Client: The target is a carrier domain-containing protein from Pseudomonadota: MTEDEIRAAVLAALTGVAPDIEDETVDPATPFRDQFDFDSMDLLNFAIALHRSLGVEIPEIDYPKVASLEGCLGYLSGKLQDA

The starting nanobody is: QVQLQESGGGLVQAGGSLRLSCAASGRPFILIEEGWYRQAPGKEREFVATIDLFDVTNYADSVKGRFTISRDNAKNTVYLQMNSLKPEDTAVYYCAAVAVDVVDDEIDPDSISYYWGQGTQVTVSS

Backbone model:
Amino acid sequence: MTEDEIRAAVLAALTGVAPDIEDETVDPATPFRDQFDFDSMDLLNFAIALHRSLGVEIPEIDYPKVASLEGCLGYLSGKLQDA
Amino acid sequence: QVQLQESGGGLVQAGGSLRLSCAASGRPFILIEEGWYRQAPGKEREFVATIDLFDVTNYADSVKGRFTISRDNAKNTVYLQMNSLKPEDTAVYYCAAVAVDVVDDEIDPDSISYYWGQGTQVTVSS
Repeated sequence: MTEDEIRAAVLAALTGVAPDIEDETVDPATPFRDQFDFDSMDLLNFAIALHRSLGVEIPEIDYPKVASLEGCLGYLSGKLQDA
Repeated sequence: QVQLQESGGGLVQAGGSLRLSCAASGRPFILIEEGWYRQAPGKEREFVATIDLFDVTNYADSVKGRFTISRDNAKNTVYLQMNSLKPEDTAVYYCAAVAVDVVDDEIDPDSISYYWGQGTQVTVSS
């Protein structure tokens, strides 16, 4: 997958979990919790949504790595290359 | 069910240190938030420290700079390092967790449950 395809999947999962984000600009470097009303349950549901859409299982120890758009791109690019 | 077991409490002189541990066990789960609370005799249970899935920590003002919460997800264990202890820190310390079940390798976010340990006594003498 290209970076643009991964970004689109991440943004779709993010808005699926928190629909109020749909009309918001997402700052890639800022953790979701720091720019949206996005808590640990939202992060859990987000990880579930990414697993469903991309087939990437995210273990608990890696949740901090996917807590921002920039983190997601780096993490998922690495995981999807191993496929 | 998830079980929380505290350890590391005891008697220490003022200015001393203790490290509390809380081991979580039971059927498959994910801990989305873990923390420490304490209750002194005749007082309400009060918040001490938490750590969430973002690895963001929060502390009560009375313990900031002296206590540190940390987590080892590989061991399902959370720690509370308590330094510069004061007699006012004397209390029963409780581990608490917010968990969701994992069933057939799938996370069930609707299974959210709240758990408390039995507590461990910390006594700080003058």

Where do they meet?

Consultant: On a mostly helical surface. The binder's CDR2 sits against target Arg33, Phe38 through Ser40, Leu43, Tyr63, Pro64 and Ala67. CDR1 reaches target Met41, Leu44 and Glu60, while CDR3 covers target Met41, Leu44 and Ile48. Numbering runs sequentially along each chain, without an antibody scheme. All structures and effects here are a model's predictions, plausible but never measured.

Client: The first design changes the binder with p.Leu31Asn and p.Ile32Val. Leu31 grazes target Glu60, and Ile32 rests on target Met41. Does binding get worse or better?

Consultant: Better, most likely, by prediction, so this becomes the baseline, the design we build on and compare against. Asn31 forms a backbone hydrogen bond with target Glu60, and Val32 meets target Ser40 and Met41. The new bond may help, though the mutations share the credit.

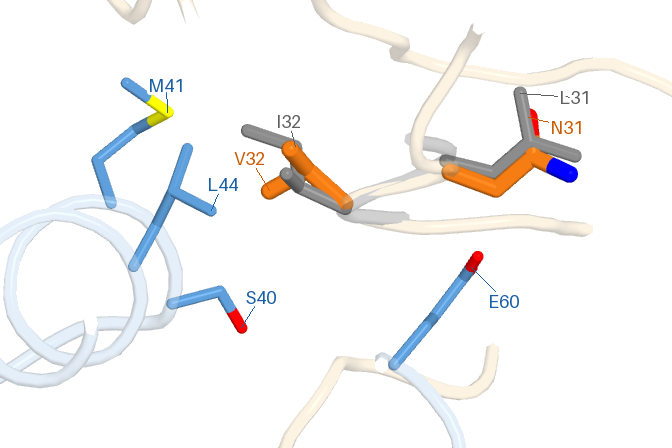
Binder mutations p.Leu31Asn and p.Ile32Val, with old side chains gray, new ones orange, and target Ser40, Met41, Leu44 and Glu60 blue. Each close-up shows one of several predicted models, with close polar atoms joined by dashes; a bond that most other predictions lack is treated as absent in the text.

Client: Binder Asp55 contacts target Pro64, Ile112 contacts target Met41, and Thr57 has no lasting partner. Statement: p.Asp55Ala, p.Thr57Leu and p.Ile112Leu would impair recognition. True?

Consultant: Not true; predicted recognition improves, and all three stay. Ala55 still meets target Pro64, Leu112 only brushes target Met41, and Leu57 remains unengaged. Binder Leu53 trades its backbone hydrogen bond to target Ser40 for contact with target Leu44. Removing a charge beside a nonpolar proline may be useful.

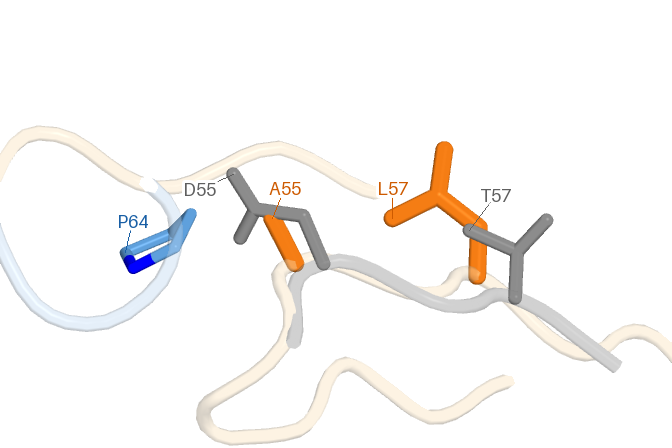
Mutations p.Asp55Ala and p.Thr57Leu with target Pro64.

Client: Binder Phe54 nestles among target Arg33, Phe38, Asp39, Ser40, Leu43 and Ala67. Ala55 touches target Pro64, and Val56 target Arg33. Judge p.Phe54Gln, p.Ala55Tyr and p.Val56Asp: does binding drop?

Consultant: Yes, predicted binding drops steeply, so the baseline stands. No reliable pose emerges to explain it, but losing such a well-surrounded aromatic ring is a reasonable suspect.

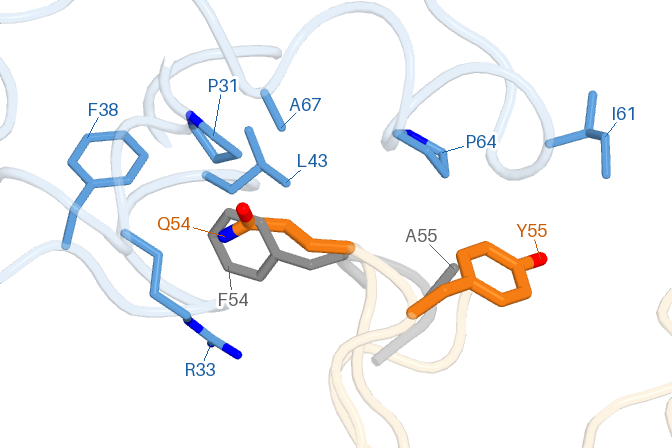
Mutations p.Phe54Gln and p.Ala55Tyr with target Arg33, Phe38, Leu43 and Pro64.

Client: Binder Val56 leans on target Arg33, and Pro109 on target Ile48. Is p.Val56Trp with p.Pro109Leu a gain-of-affinity pair?

Consultant: No, it reduces predicted affinity and is dropped. Trp56 adds target Asp34 and Leu109 adds target Leu44. However, binder Leu53 and Val100 both lose that leucine, although Leu53 regains its bond to target Ser40. The larger side chains may disturb their neighbours' fit.

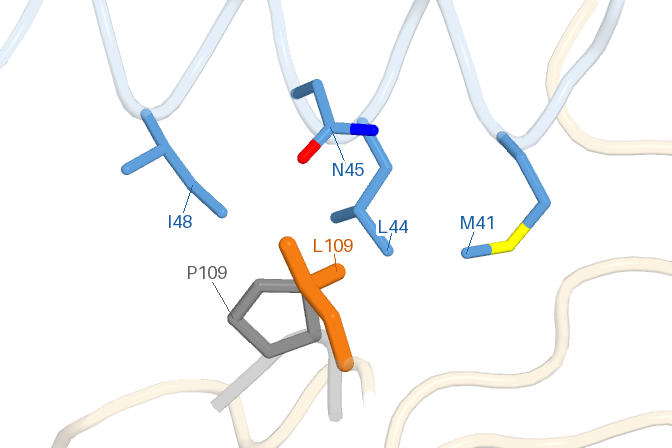
Mutation p.Pro109Leu with target Met41, Leu44, Asn45 and Ile48.

Client: Binder Asn31 has its backbone bond with target Glu60, and Ile107 lies against target Leu44 and Ile48. Is binding worse or better with p.Asn31Ile and p.Ile107Tyr?

Consultant: Far worse, the model suggests, and neither is kept. The binder cannot be placed with confidence. Tyrosine might be too bulky or polar for that aliphatic patch, but no contacts confirm this.

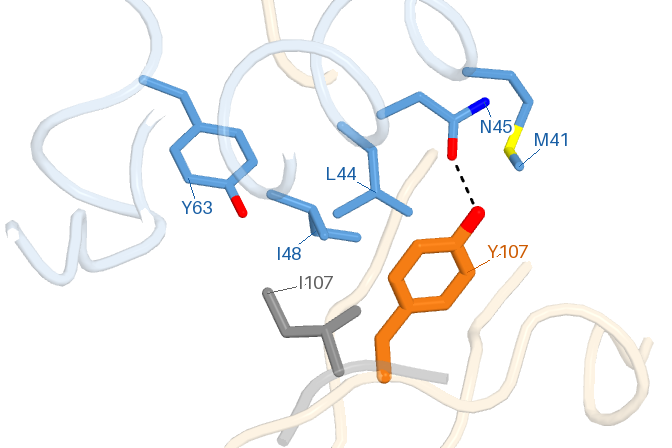
Mutation p.Ile107Tyr with target Leu44, Asn45, Ile48 and Tyr63.

Client: Binder Val56 touches target Arg33, while Asp101 has no stable contact. Suppose I say p.Val56Thr and p.Asp101Leu would impair recognition. True?

Consultant: Not true; recognition is expected to improve, and both join the baseline. Thr56 hydrogen-bonds to target Arg33. Threonine offers a hydroxyl at about valine's size, which plausibly suits arginine. Leu101 makes no stable contact either, but could contribute indirectly.

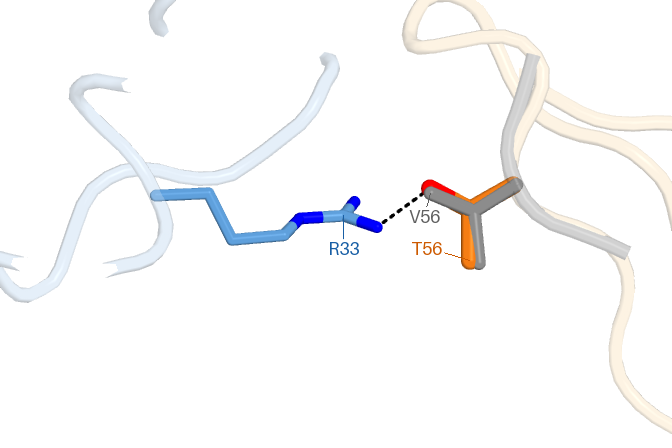
Mutation p.Val56Thr with target Arg33.

Client: Neither binder Val102 nor Tyr114 consistently touches the target. Judge p.Val102Ile with p.Tyr114Glu: does binding drop?

Consultant: No, computed binding climbs, and both carry forward. The new residues have no consistent partners either, so the contacts leave this gain unexplained.

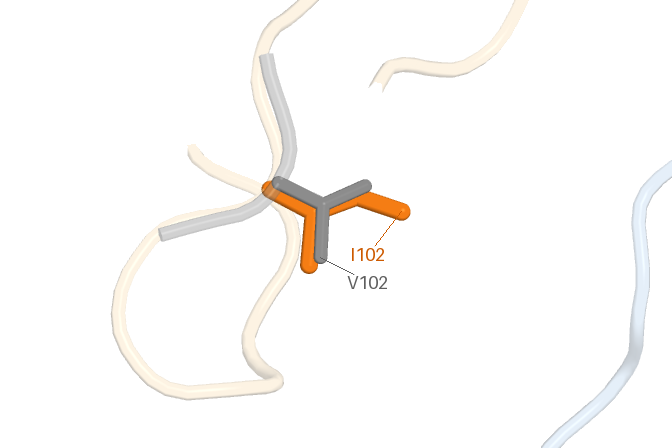
Mutation p.Val102Ile, with no target residue near enough to draw.

Client: Binder Leu53 contacts target Ser40, Leu44 and Tyr63, and Phe54 occupies its pocket between target Arg33 and Leu43. Do p.Leu53Val and p.Phe54Leu gain affinity?

Consultant: No, predicted affinity falls sharply, and the baseline stays. There is no trustworthy pose. Both replacements are hydrophobic but smaller, which suggests that size and shape matter here.

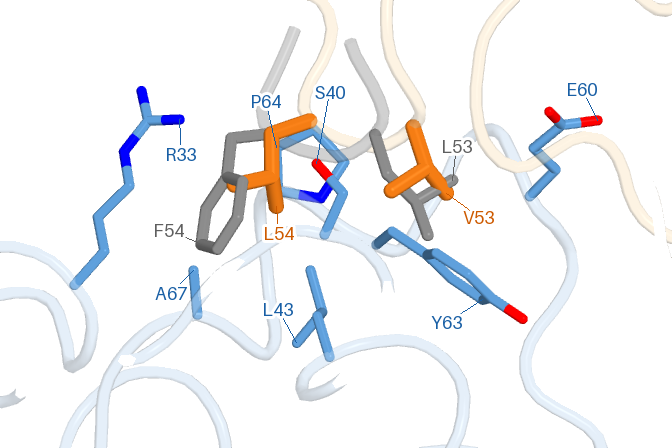
Mutations p.Leu53Val and p.Phe54Leu with target Arg33, Ser40, Leu43 and Tyr63.

Client: Binder Asn31 now has another hydrogen bond to target Glu60 besides the backbone one, and Phe54 sits in its pocket. Do p.Asn31Ile and p.Phe54Met make binding worse or better?

Consultant: Much worse, by prediction, so both are discarded. Ile31 keeps only the backbone bond, and Met54 touches just target Arg33, Asp39 and Leu43. Binder Asp52 gains a hydrogen bond to target Ser40, but Leu53 loses that serine, Pro109 loses target Ile48, and binder Arg71 loses its salt bridge to target Glu60. The interface seems to loosen broadly.

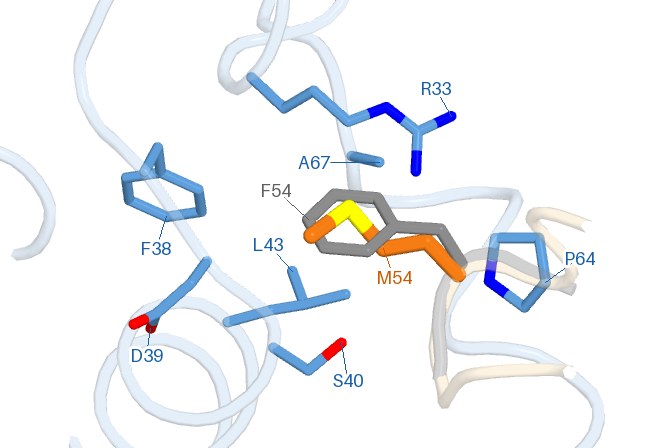
Mutation p.Phe54Met with target Arg33, Phe38, Asp39, Ser40 and Leu43.

Client: Binder Thr56 hydrogen-bonds to target Arg33, which also borders Phe54's pocket. Statement: p.Phe54Met with p.Thr56Ile would impair recognition. True?

Consultant: True, modelled recognition suffers greatly, and the baseline holds. Met54 misses target Ser40 and Ala67, and binder Leu53 also loses that serine. Ile56 touches target Arg33 without a hydrogen bond. Either poorer packing or the missing hydroxyl could be responsible.

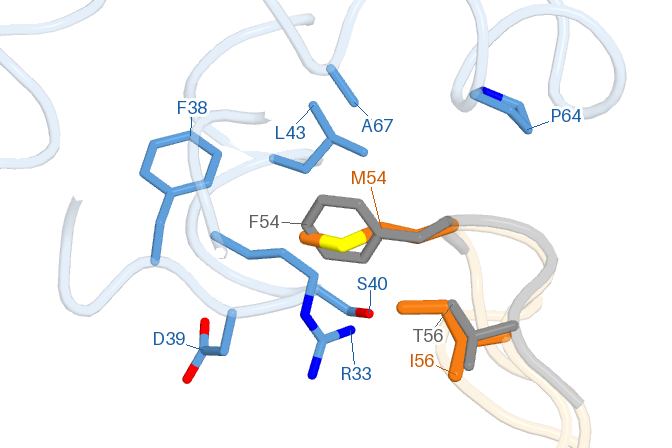
Mutations p.Phe54Met and p.Thr56Ile with target Arg33, Ser40, Leu43 and Ala67.

Client: Judge p.Phe54Met, in that same pocket, with p.Asn58Lys, where binder Asn58 has no regular partner. Does binding drop?

Consultant: Yes, predicted binding drops heavily, and neither stays. Lys58 finds no partner, while Met54 and binder Leu53 lose the same contacts as in the previous design. Methionine never appears alone, but its repeated poor showing suggests a flexible chain cannot replace the flat ring.

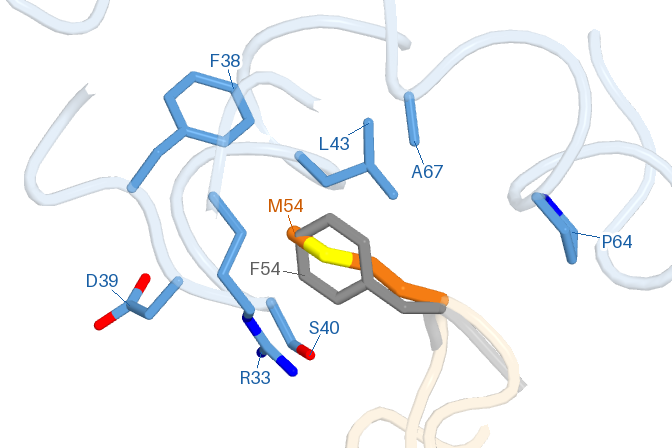
Mutation p.Phe54Met with target Phe38, Ser40, Leu43 and Ala67.

Client: Binder Val32 contacts target Ser40 and Met41, Ala55 now only skims target Pro64, and Ile102 has no firm contact. Do the reversions p.Val32Ile, p.Ala55Asp and p.Ile102Val gain affinity?

Consultant: No, they greatly reduce expected affinity and are set aside. Ile32 adds target Leu44, Asp55 rests on target Pro64, and Val102 stays unengaged. Extra contact need not help: crowding, or a charge against proline, might outweigh it.

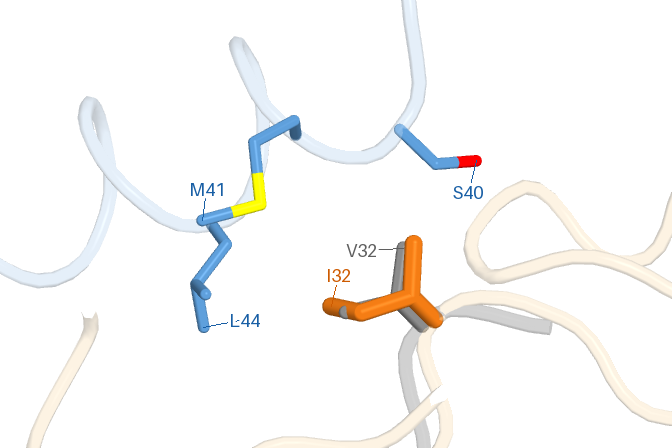
Mutation p.Val32Ile with target Ser40, Met41 and Leu44.

Client: Binder Asn31 bonds to target Glu60, and Ile107 covers target Leu44 and Ile48. Is binding worse or better with p.Asn31Asp and p.Ile107Leu?

Consultant: Far worse, the prediction says, leaving the baseline unchanged. Asp31 retains only the backbone bond, Leu107 keeps the same partners, and binder Asn73 loses target Ile61. Aspartate lacks asparagine's amide donor and probably repels the glutamate, though leucine's different branching could also matter.

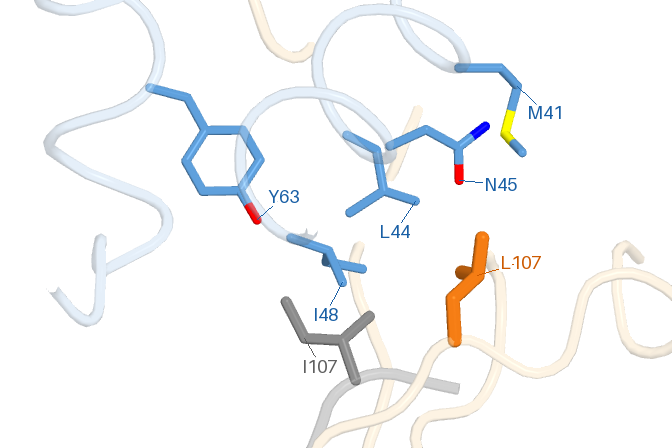
Mutation p.Ile107Leu with target Met41, Leu44, Asn45 and Ile48.

Client: Binder Val100 touches target Leu44, and Asn31 holds target Glu60. Statement: p.Asn31Tyr and p.Val100Leu would impair recognition. True?

Consultant: True, predicted recognition is severely impaired, so neither carries forward. Tyr31 meets target Glu60 without hydrogen bonds, and Leu100 switches to target Met41. Binder Leu53, Pro109 and Leu112 lose target Leu44, Ile48 and Met41, respectively. The added bulk may unseat the loops.

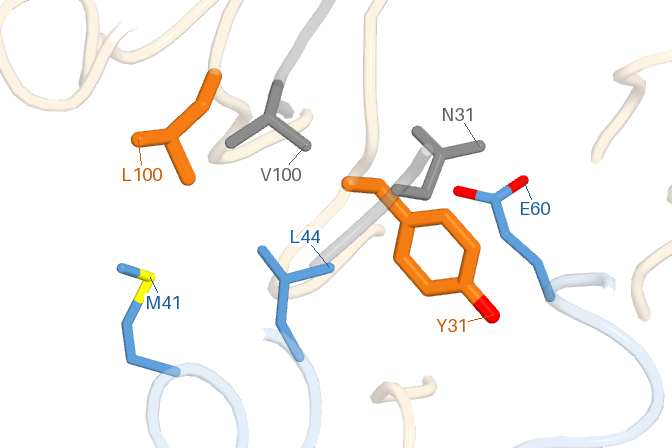
Mutations p.Asn31Tyr and p.Val100Leu with target Met41, Leu44 and Glu60.

Client: Binder Phe29 hardly reaches target Glu60, while Phe54 fills its pocket beside target Arg33. Is p.Phe29Arg with p.Phe54Glu a gain-of-affinity pair?

Consultant: No, computed affinity declines, and the baseline remains. Arg29 is just as peripheral. Glu54 keeps target Arg33, Leu43 and Ala67 and forms a salt bridge with that arginine, while binder Leu53 loses target Ser40. The bridge may partly offset the missing ring.

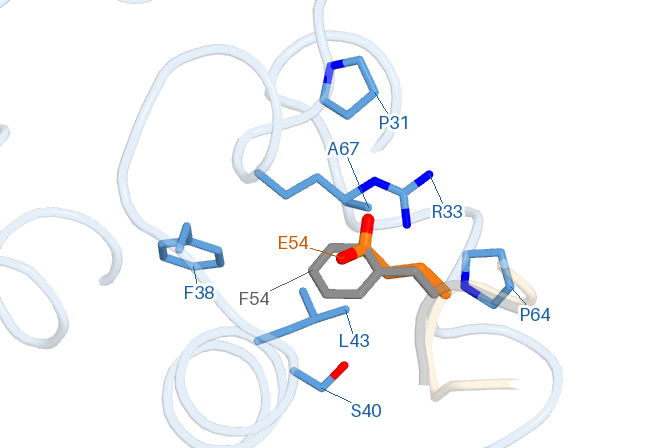
Mutation p.Phe54Glu with target Arg33, Phe38, Leu43 and Ala67.

Client: Binder Ile30 touches target Glu60, Leu53 meets target Ser40, Leu44 and Tyr63, and Phe54 has its usual pocket. Judge p.Ile30Ala, p.Leu53Ile and p.Phe54Asn: does binding drop?

Consultant: Yes, predicted binding plunges, and none is retained. Without a dependable pose the cause is uncertain, though lost hydrophobic surface is plausible.

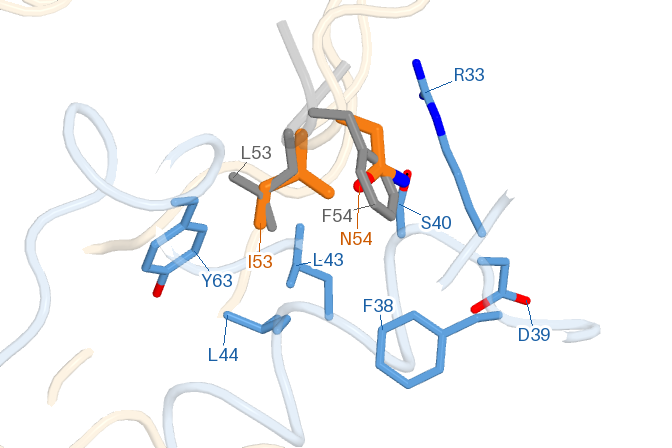
Mutations p.Leu53Ile and p.Phe54Asn with target Arg33, Ser40, Leu43, Leu44 and Tyr63.

Client: Which design comes out best overall?

Consultant: This one: QVQLQESGGGLVQAGGSLRLSCAASGRPFINVEEGWYRQAPGKEREFVATIDLFATLNYADSVKGRFTISRDNAKNTVYLQMNSLKPEDTAVYYCAAVAVLIVDDEIDPDSLSEYWGQGTQVTVSS

It carries p.Leu31Asn, p.Ile32Val, p.Asp55Ala, p.Val56Thr, p.Thr57Leu, p.Asp101Leu, p.Val102Ile, p.Ile112Leu and p.Tyr114Glu. It is predicted to bind far better than the start, with moderate confidence in the modelled interface.

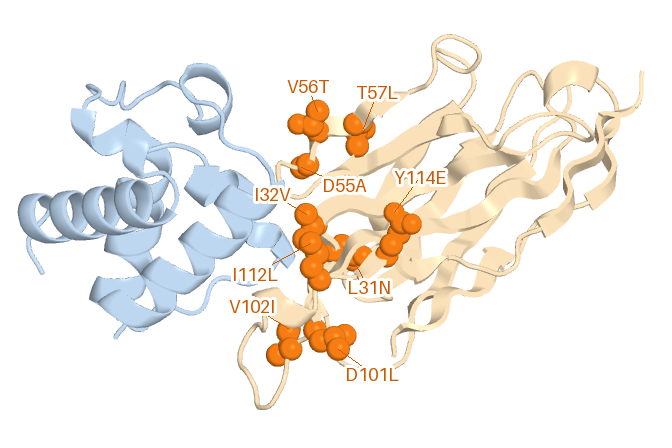
The whole final complex, with the target pale blue, the binder pale orange, and side chains that differ from the start as orange spheres.

Client: What does this target want from a binder?

Consultant: In CDR2, the predictions favor aromatic Phe54 in the pocket around target Phe38 and Leu43, with Leu53 against target Ser40, Leu44 and Tyr63. They favor polar partners for target Arg33, namely binder Asp52's carboxylate and Thr56's hydroxyl, and small, neutral Ala55 near target Pro64.

Target Glu60 is best matched by binder Asn31's amide and the framework's positively charged Arg71, although binder Glu34 remains nearby as an untested like charge. The strip along target Met41, Leu44 and Ile48 takes modest nonpolar side chains: binder Val32, Val100, Ile107, Pro109 and Leu112.

The predictions disfavor replacing binder Phe54 or Asn31, restoring the acid at binder position 55, and adding bulk against that strip. Because every design combines mutations, each of these preferences remains an inference.